# Side-chain replacements in a minibinder against a DUF4259 protein

The target, a DUF4259 domain-containing protein from Sphingomonadales: MADIWIQGSFAFRCTAAECALIEEVANAGYALANDDAPDPPSAALLAAFPPDDANARWSGFREAFNDPEFPTIGADFIAETCPDDPSARIVCFASMDDFDAAAIAVVIQRCCPETLAKGPIGFEWAMTCSKPRIGEFGGGWCAIFADRIEIDATNEALSRALAGDGN

The starting minibinder, 83 residues long: FSELQLAKAFVRRYKRLVIVLSQKLEKLFKRLEEVRNSAEGTEEEEEDVLSSISRFRGYFQDSVKNKARSIRYLEQVEEELRQ

A model of the two together, with the target as the first chain:
Amino acid sequence: MADIWIQGSFAFRCTAAECALIEEVANAGYALANDDAPDPPSAALLAAFPPDDANARWSGFREAFNDPEFPTIGADFIAETCPDDPSARIVCFASMDDFDAAAIAVVIQRCCPETLAKGPIGFEWAMTCSKPRIGEFGGGWCAIFADRIEIDATNEALSRALAGDGN
Amino acid sequence: FSELQLAKAFVRRYKRLVIVLSQKLEKLFKRLEEVRNSAEGTEEEEEDVLSSISRFRGYFQDSVKNKARSIRYLEQVEEELRQ
Repeated sequence: MADIWIQGSFAFRCTAAECALIEEVANAGYALANDDAPDPPSAALLAAFPPDDANARWSGFREAFNDPEFPTIGADFIAETCPDDPSARIVCFASMDDFDAAAIAVVIQRCCPETLAKGPIGFEWAMTCSKPRIGEFGGGWCAIFADRIEIDATNEALSRALAGDGN
Repeated sequence: FSELQLAKAFVRRYKRLVIVLSQKLEKLFKRLEEVRNSAEGTEEEEEDVLSSISRFRGYFQDSVKNKARSIRYLEQVEEELRQ
């Protein structure tokens, strides 16, 4: 039987407040997926994911994800303190099987505006298969800017090249 | 980040996913029964619940596939730490 894996791992430096907000996002996503009442969202979370209806405080958060009923980050998340700067964290997103580039990118963009003001954050991923299946190998990259997210994948780039749309 | 830190993060998320997905599926099966047994239940409502069950079963199956690999990964990390 063949398995398909989406794999990625990257780290970057952010503020302690940005790190705490990512942790809040992750915890809220699991509660919302199970239709539990999560803790009331922080002011920072509401600012990052503004609701489109004051009566549906989580509407902006849910709609940021591909499946609003399963608004979870598709990666393991780790954070470390920085010995020389108590206001900083080094954070890592990693997965060997279900790495979700689009979800990770939107979470970073919405949670890390101070870090992104200093420069973009980028990462790559791979798609592999346990058997030599046609169309199950590839990868891509993502660049996160304060005002946009750029994503491209090898299958999309190849399709453009084969169609003659390769400018 | 060390391999032990990555292994702990993986186990933490995996445990959370399995619990959440199991509980969600139980709620969805109960909701399906309620819709089917209610005089007020509609075909559209039943189809919505079935669609949710299909998606969340898929998420759960993906989590189960990762369990055997997780166990082997953790055994390897433990062995390396003993060395």

The target site combined acidic loops (D35, D36, D67, E69, D97, D98) with hydrophobic surface around Y30, F70 and I78. Binder helix 1 ran from the target's strands to its helix at Y30–N34, while helix 2 faced the loops around target E69 and D97. Every structure here was computed and every outcome inferred from those models, with nothing measured.

Each round began from the parent sequence, meaning the best design so far.

## Round 1: R13L

R13L was expected to weaken binding. In helix 1, R13 had formed salt bridges with target D76 and D98 and hydrogen-bonded to the target's A75 backbone. Leucine lay against target Y30, A75 and D76 but made no polar contacts, suggesting that pure hydrocarbon suited this polar spot poorly.

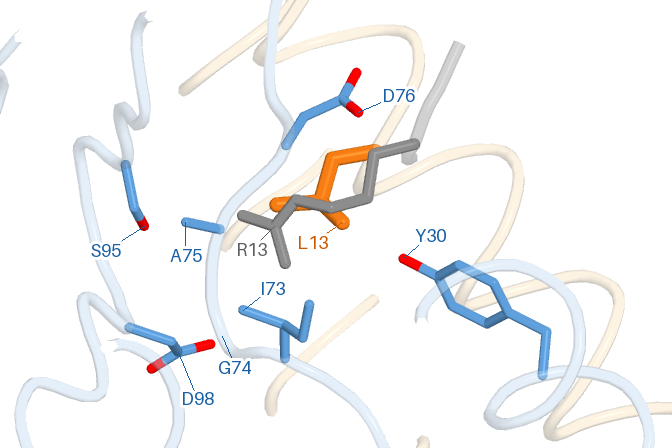
R13L, with the old side chain gray, the new one orange and target residues, including Y30, A75, D76 and D98, blue. Each close-up shows one of several predicted models, with close polar atoms joined by dashes; the text follows the consensus of the predictions, so the two can differ.

## Round 2: K24H/F56Q/K65F

The K24H/F56Q/K65F replacements severely compromised predicted affinity. In the parent sequence, K24 had paired with target D35, F56 had rested on target E69 and F70, and K65 had grazed target D3. The variant could not be placed reliably, so lost charge and lost aromatic packing both remained possible causes.

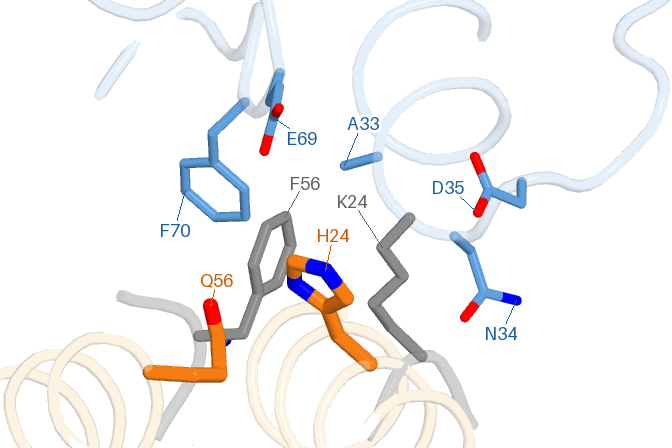
K24H and F56Q beside target N34, D35, E69 and F70.

## Round 3: Q23H

The binder bearing Q23H was predicted to perform like the parent sequence. Histidine preserved the hydrogen bond from this helix 1 position to target N34, apparently standing in for the glutamine amide. Nearby contacts were both gained and lost, and Q23 stayed.

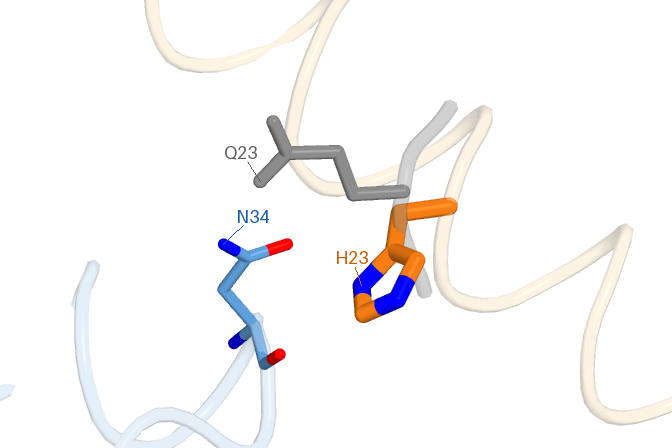
Q23H beside target N34.

## Round 4: K27I

K27I was expected to leave binding essentially as it was. Isoleucine gave up a salt bridge to target D36 and a hydrogen bond to the target's N34 backbone. These helix 1 contacts may have been dispensable, or offset by new ones from helix 2 to target D97 and D98. K27 was retained.

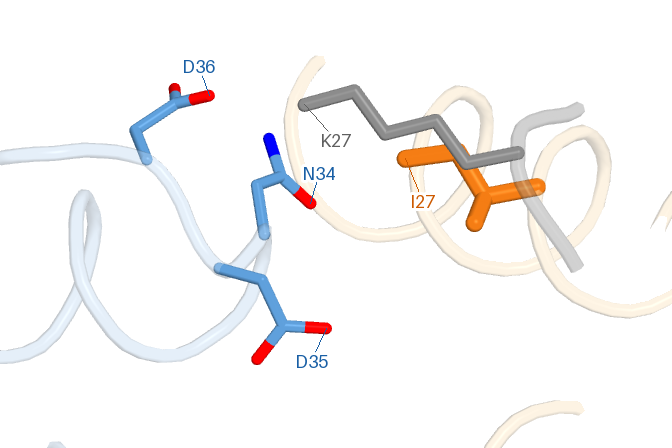
K27I near target N34, D35 and D36.

## Round 5: L6N/K27M/Y59N

The L6N/K27M/Y59N replacements sharply reduced modelled affinity, leaving no dependable binding arrangement. L6 had leaned on target I78, K27 had paired with target D36, and Y59 had hydrogen-bonded to target D67 while contacting target F70. Small, polar asparagines probably could not supply that packing, though no replacement was tested separately.

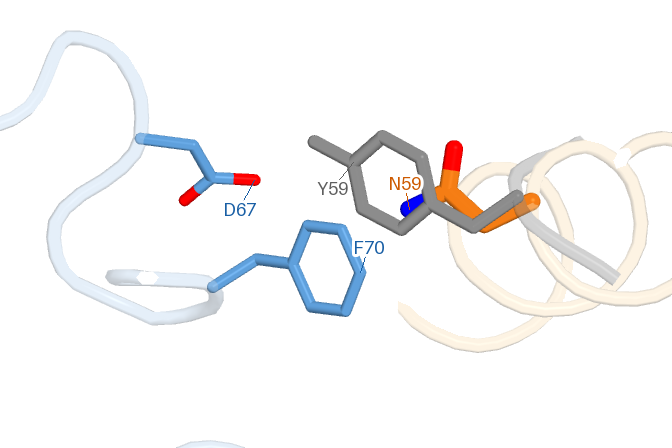
Y59N overlaid on the parent's pose, with target D67 and F70.

## Round 6: R69I

The binder bearing R69I roughly matched the parent sequence in the predictions and was not adopted. Both side chains rested against target W5, suggesting that this helix 2 contact relied on nonpolar surface more than charge.

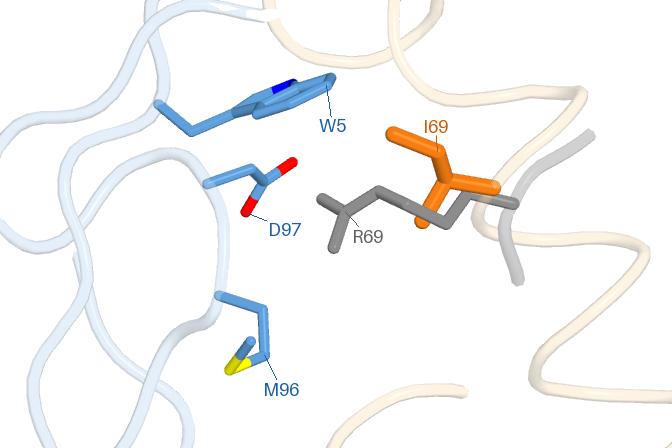
R69I with target W5, M96 and D97.

## Round 7: S52R

S52R was expected to improve binding and was carried forward. In helix 2, serine had hydrogen-bonded to target E69, whereas arginine lay along it and formed a salt bridge. Added positive charge plausibly suited this acidic loop. Elsewhere, binder S63 reached target D98, and binder K67 paired with target D97 and D98.

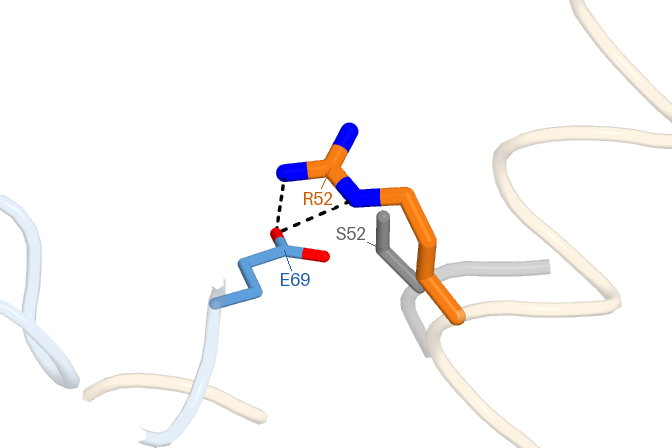
S52R beside target E69.

## Round 8: R52K/S63A/Y73F

The R52K/S63A/Y73F replacements in helix 2 spared predicted affinity but were not kept. Lysine remained positive yet only brushed target E69, and alanine lost the hydrogen bond to target D98. New packing may have compensated: F73 met target M96, and binder F10 met target D76, A94 and S95.

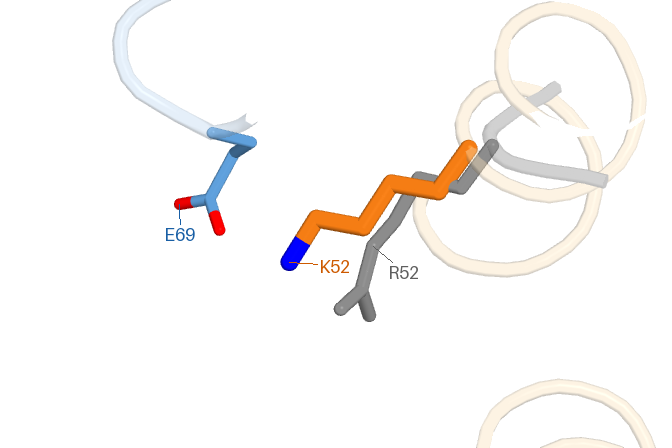
R52K beside target E69.

## Round 9: R13H

The binder bearing R13H was computed to perform like the parent sequence, so arginine stayed. Histidine lost the salt bridges to target D76 and D98 but hydrogen-bonded to target Y30, nestling against it and D76. Compared with leucine, this suggested that hydrogen bonding could suffice here without a full charge.

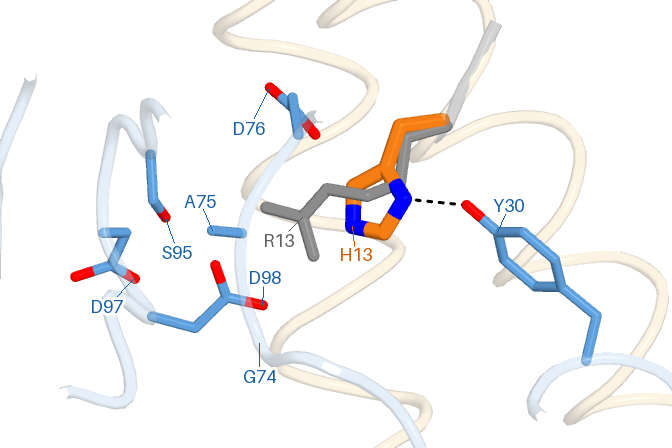
R13H among target Y30, A75, D76, S95 and D98.

## Round 10: V20F

V20F was expected to weaken binding greatly. Valine in helix 1 had fitted against target Y30 and A33. Phenylalanine also reached target N34, but the binder shifted, pulling its L6 off target I78 and its R16 off target Y30. The ring was probably too bulky for such closely apposed helices.

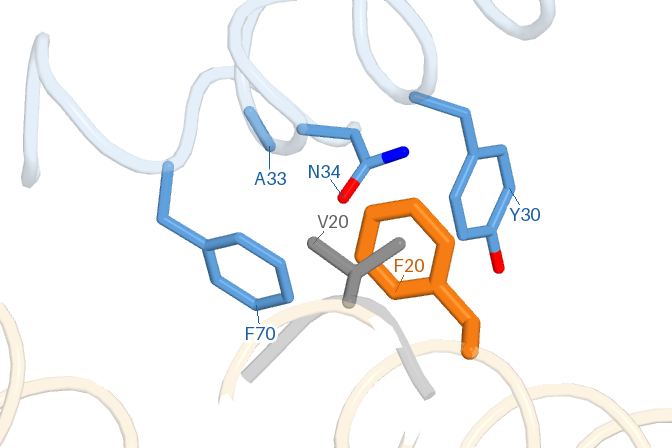
V20F with target Y30, A33, N34 and F70.

## Round 11: R16I/N66Y/K67L

The R16I/N66Y/K67L replacements heavily compromised predicted affinity. R16 had contacted target Y30, N66 had touched target D97, and K67 had formed salt bridges with target D97 and D98. More hydrophobic residues may have suited that acidic loop poorly, but no trustworthy complex emerged, and individual effects could not be separated.

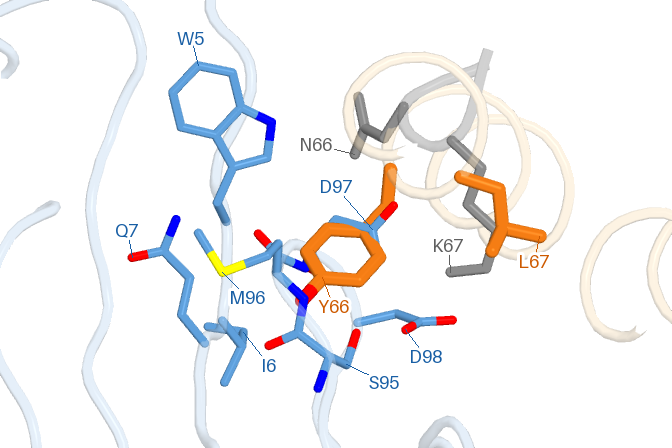
N66Y and K67L overlaid on the parent's pose, near target W5, M96, D97 and D98.

## Round 12: Y14K

The binder bearing Y14K outperformed the parent sequence in the predictions and took its place. Tyrosine had made no consistent target contact, whereas lysine reached from helix 1 to form salt bridges with target D97 and D98. This charge pairing probably helped, perhaps aided by new packing from binder F10, although binder S63 lost its bond to target D98.

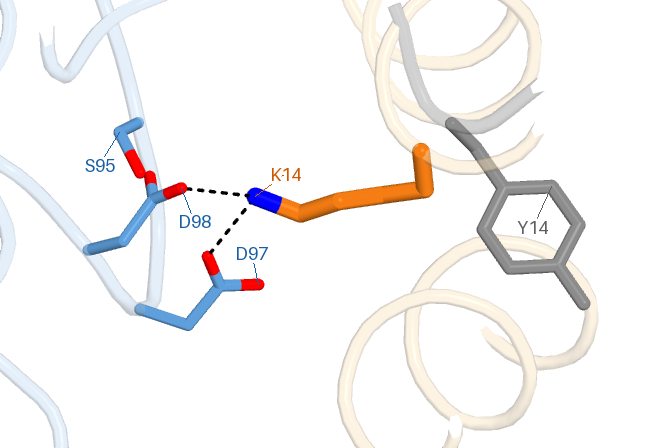
Y14K near target S95, D97 and D98.

## Round 13: E75A

E75A was expected to leave binding about the same and was not adopted in this round. Neither residue at this helix 2 position engaged the target consistently, which probably explained the indifference.

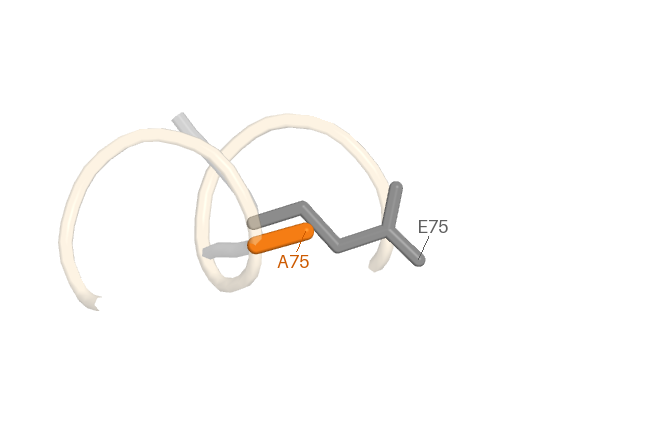
E75A, with no target residue close enough to draw.

## Round 14: K67L

The K67L replacement spared modelled affinity, and lysine stayed. In this parent sequence, K67 no longer held the target steadily, nor did leucine. Binder K14 may have taken over its role at target D97 and D98, so this result could not settle what K67L did in round 11.

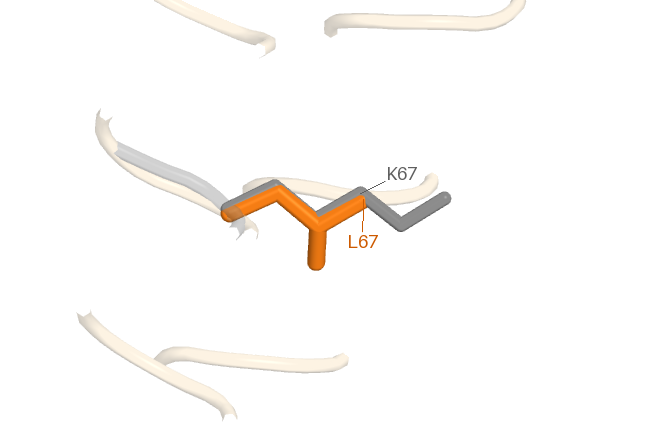
K67L, with no target residue within drawing range.

## Round 15: F10M/K24R/E75A

The binder bearing F10M/K24R/E75A was predicted to outperform the parent sequence, and all three replacements were kept. In helix 1, methionine retained contact with target D76 and M96 but released target A94 and S95. Arginine traded lysine's salt bridge with target D35 for packing along target N34 and D35 and a hydrogen bond to the target's A33 backbone. Since E75A alone had been neutral, the gain probably came from F10M, K24R or both.

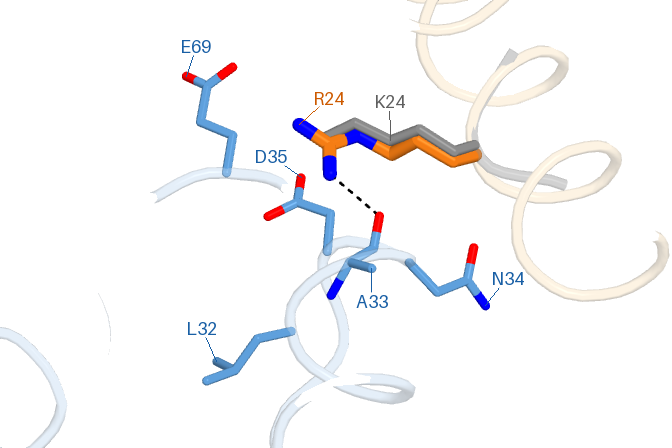
K24R with target A33, N34, D35 and E69.

## Round 16: Y73A

Y73A was expected to make little difference to binding, and tyrosine stayed. Alanine removed a helix 2 contact with target M96, while binder R24 gained a salt bridge to target E69. The lost packing was presumably minor or compensated.

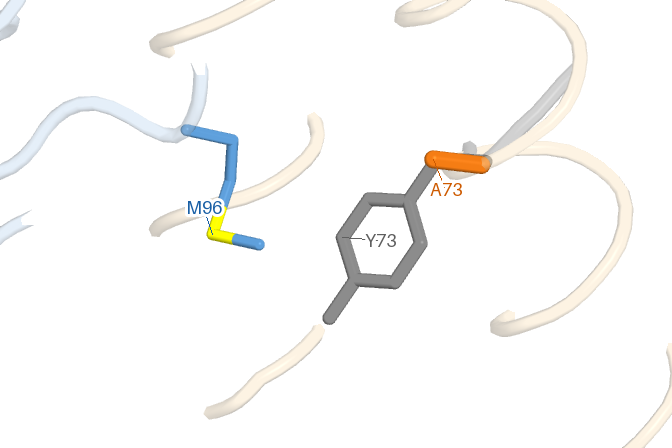
Y73A beside target M96.

## The resulting design

The best design carried F10M/Y14K/K24R/S52R/E75A. Its interface was confidently modelled, and it was predicted to bind far better than the starting minibinder.

Its sequence: FSELQLAKAMVRRKKRLVIVLSQRLEKLFKRLEEVRNSAEGTEEEEEDVLSRISRFRGYFQDSVKNKARSIRYLAQVEEELRQ

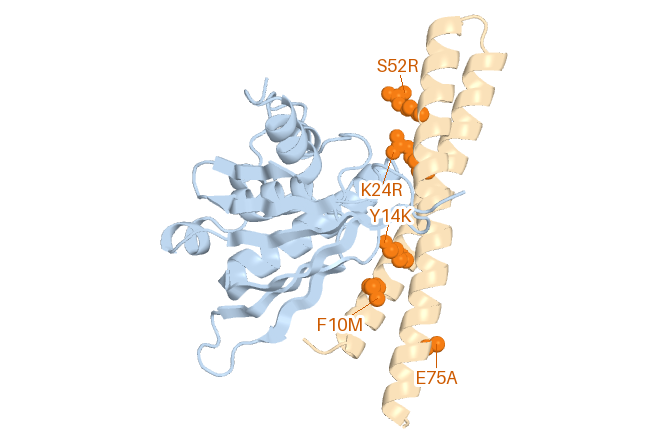
The whole final complex, with the target pale blue, the binder pale orange and replaced side chains as orange spheres.

## What the target wanted from a binder

The predictions favored long, positive side chains facing the target's acidic loops, most clearly K14 at target D97 and D98 and R52 at target E69. Binder position 13 did best with a hydrogen-bonding residue, arginine or histidine, while R24 and M10 were favored as part of a combination. Hydrophobic contacts completed the modelled interface: F1 and L6 at target I78, L17 at target Y30, and L21, F56 and Y59 at target F70, though none of these was tested alone.

Binder positions 23, 27, 69, 73 and 75 tolerated the single replacements tried, as did 67 once K14 was present. The predictions argued against leucine at 13, a bulky ring in place of compact V20, and combined replacements that stripped positive charge while altering packing residues such as L6, F56, Y59 or N66.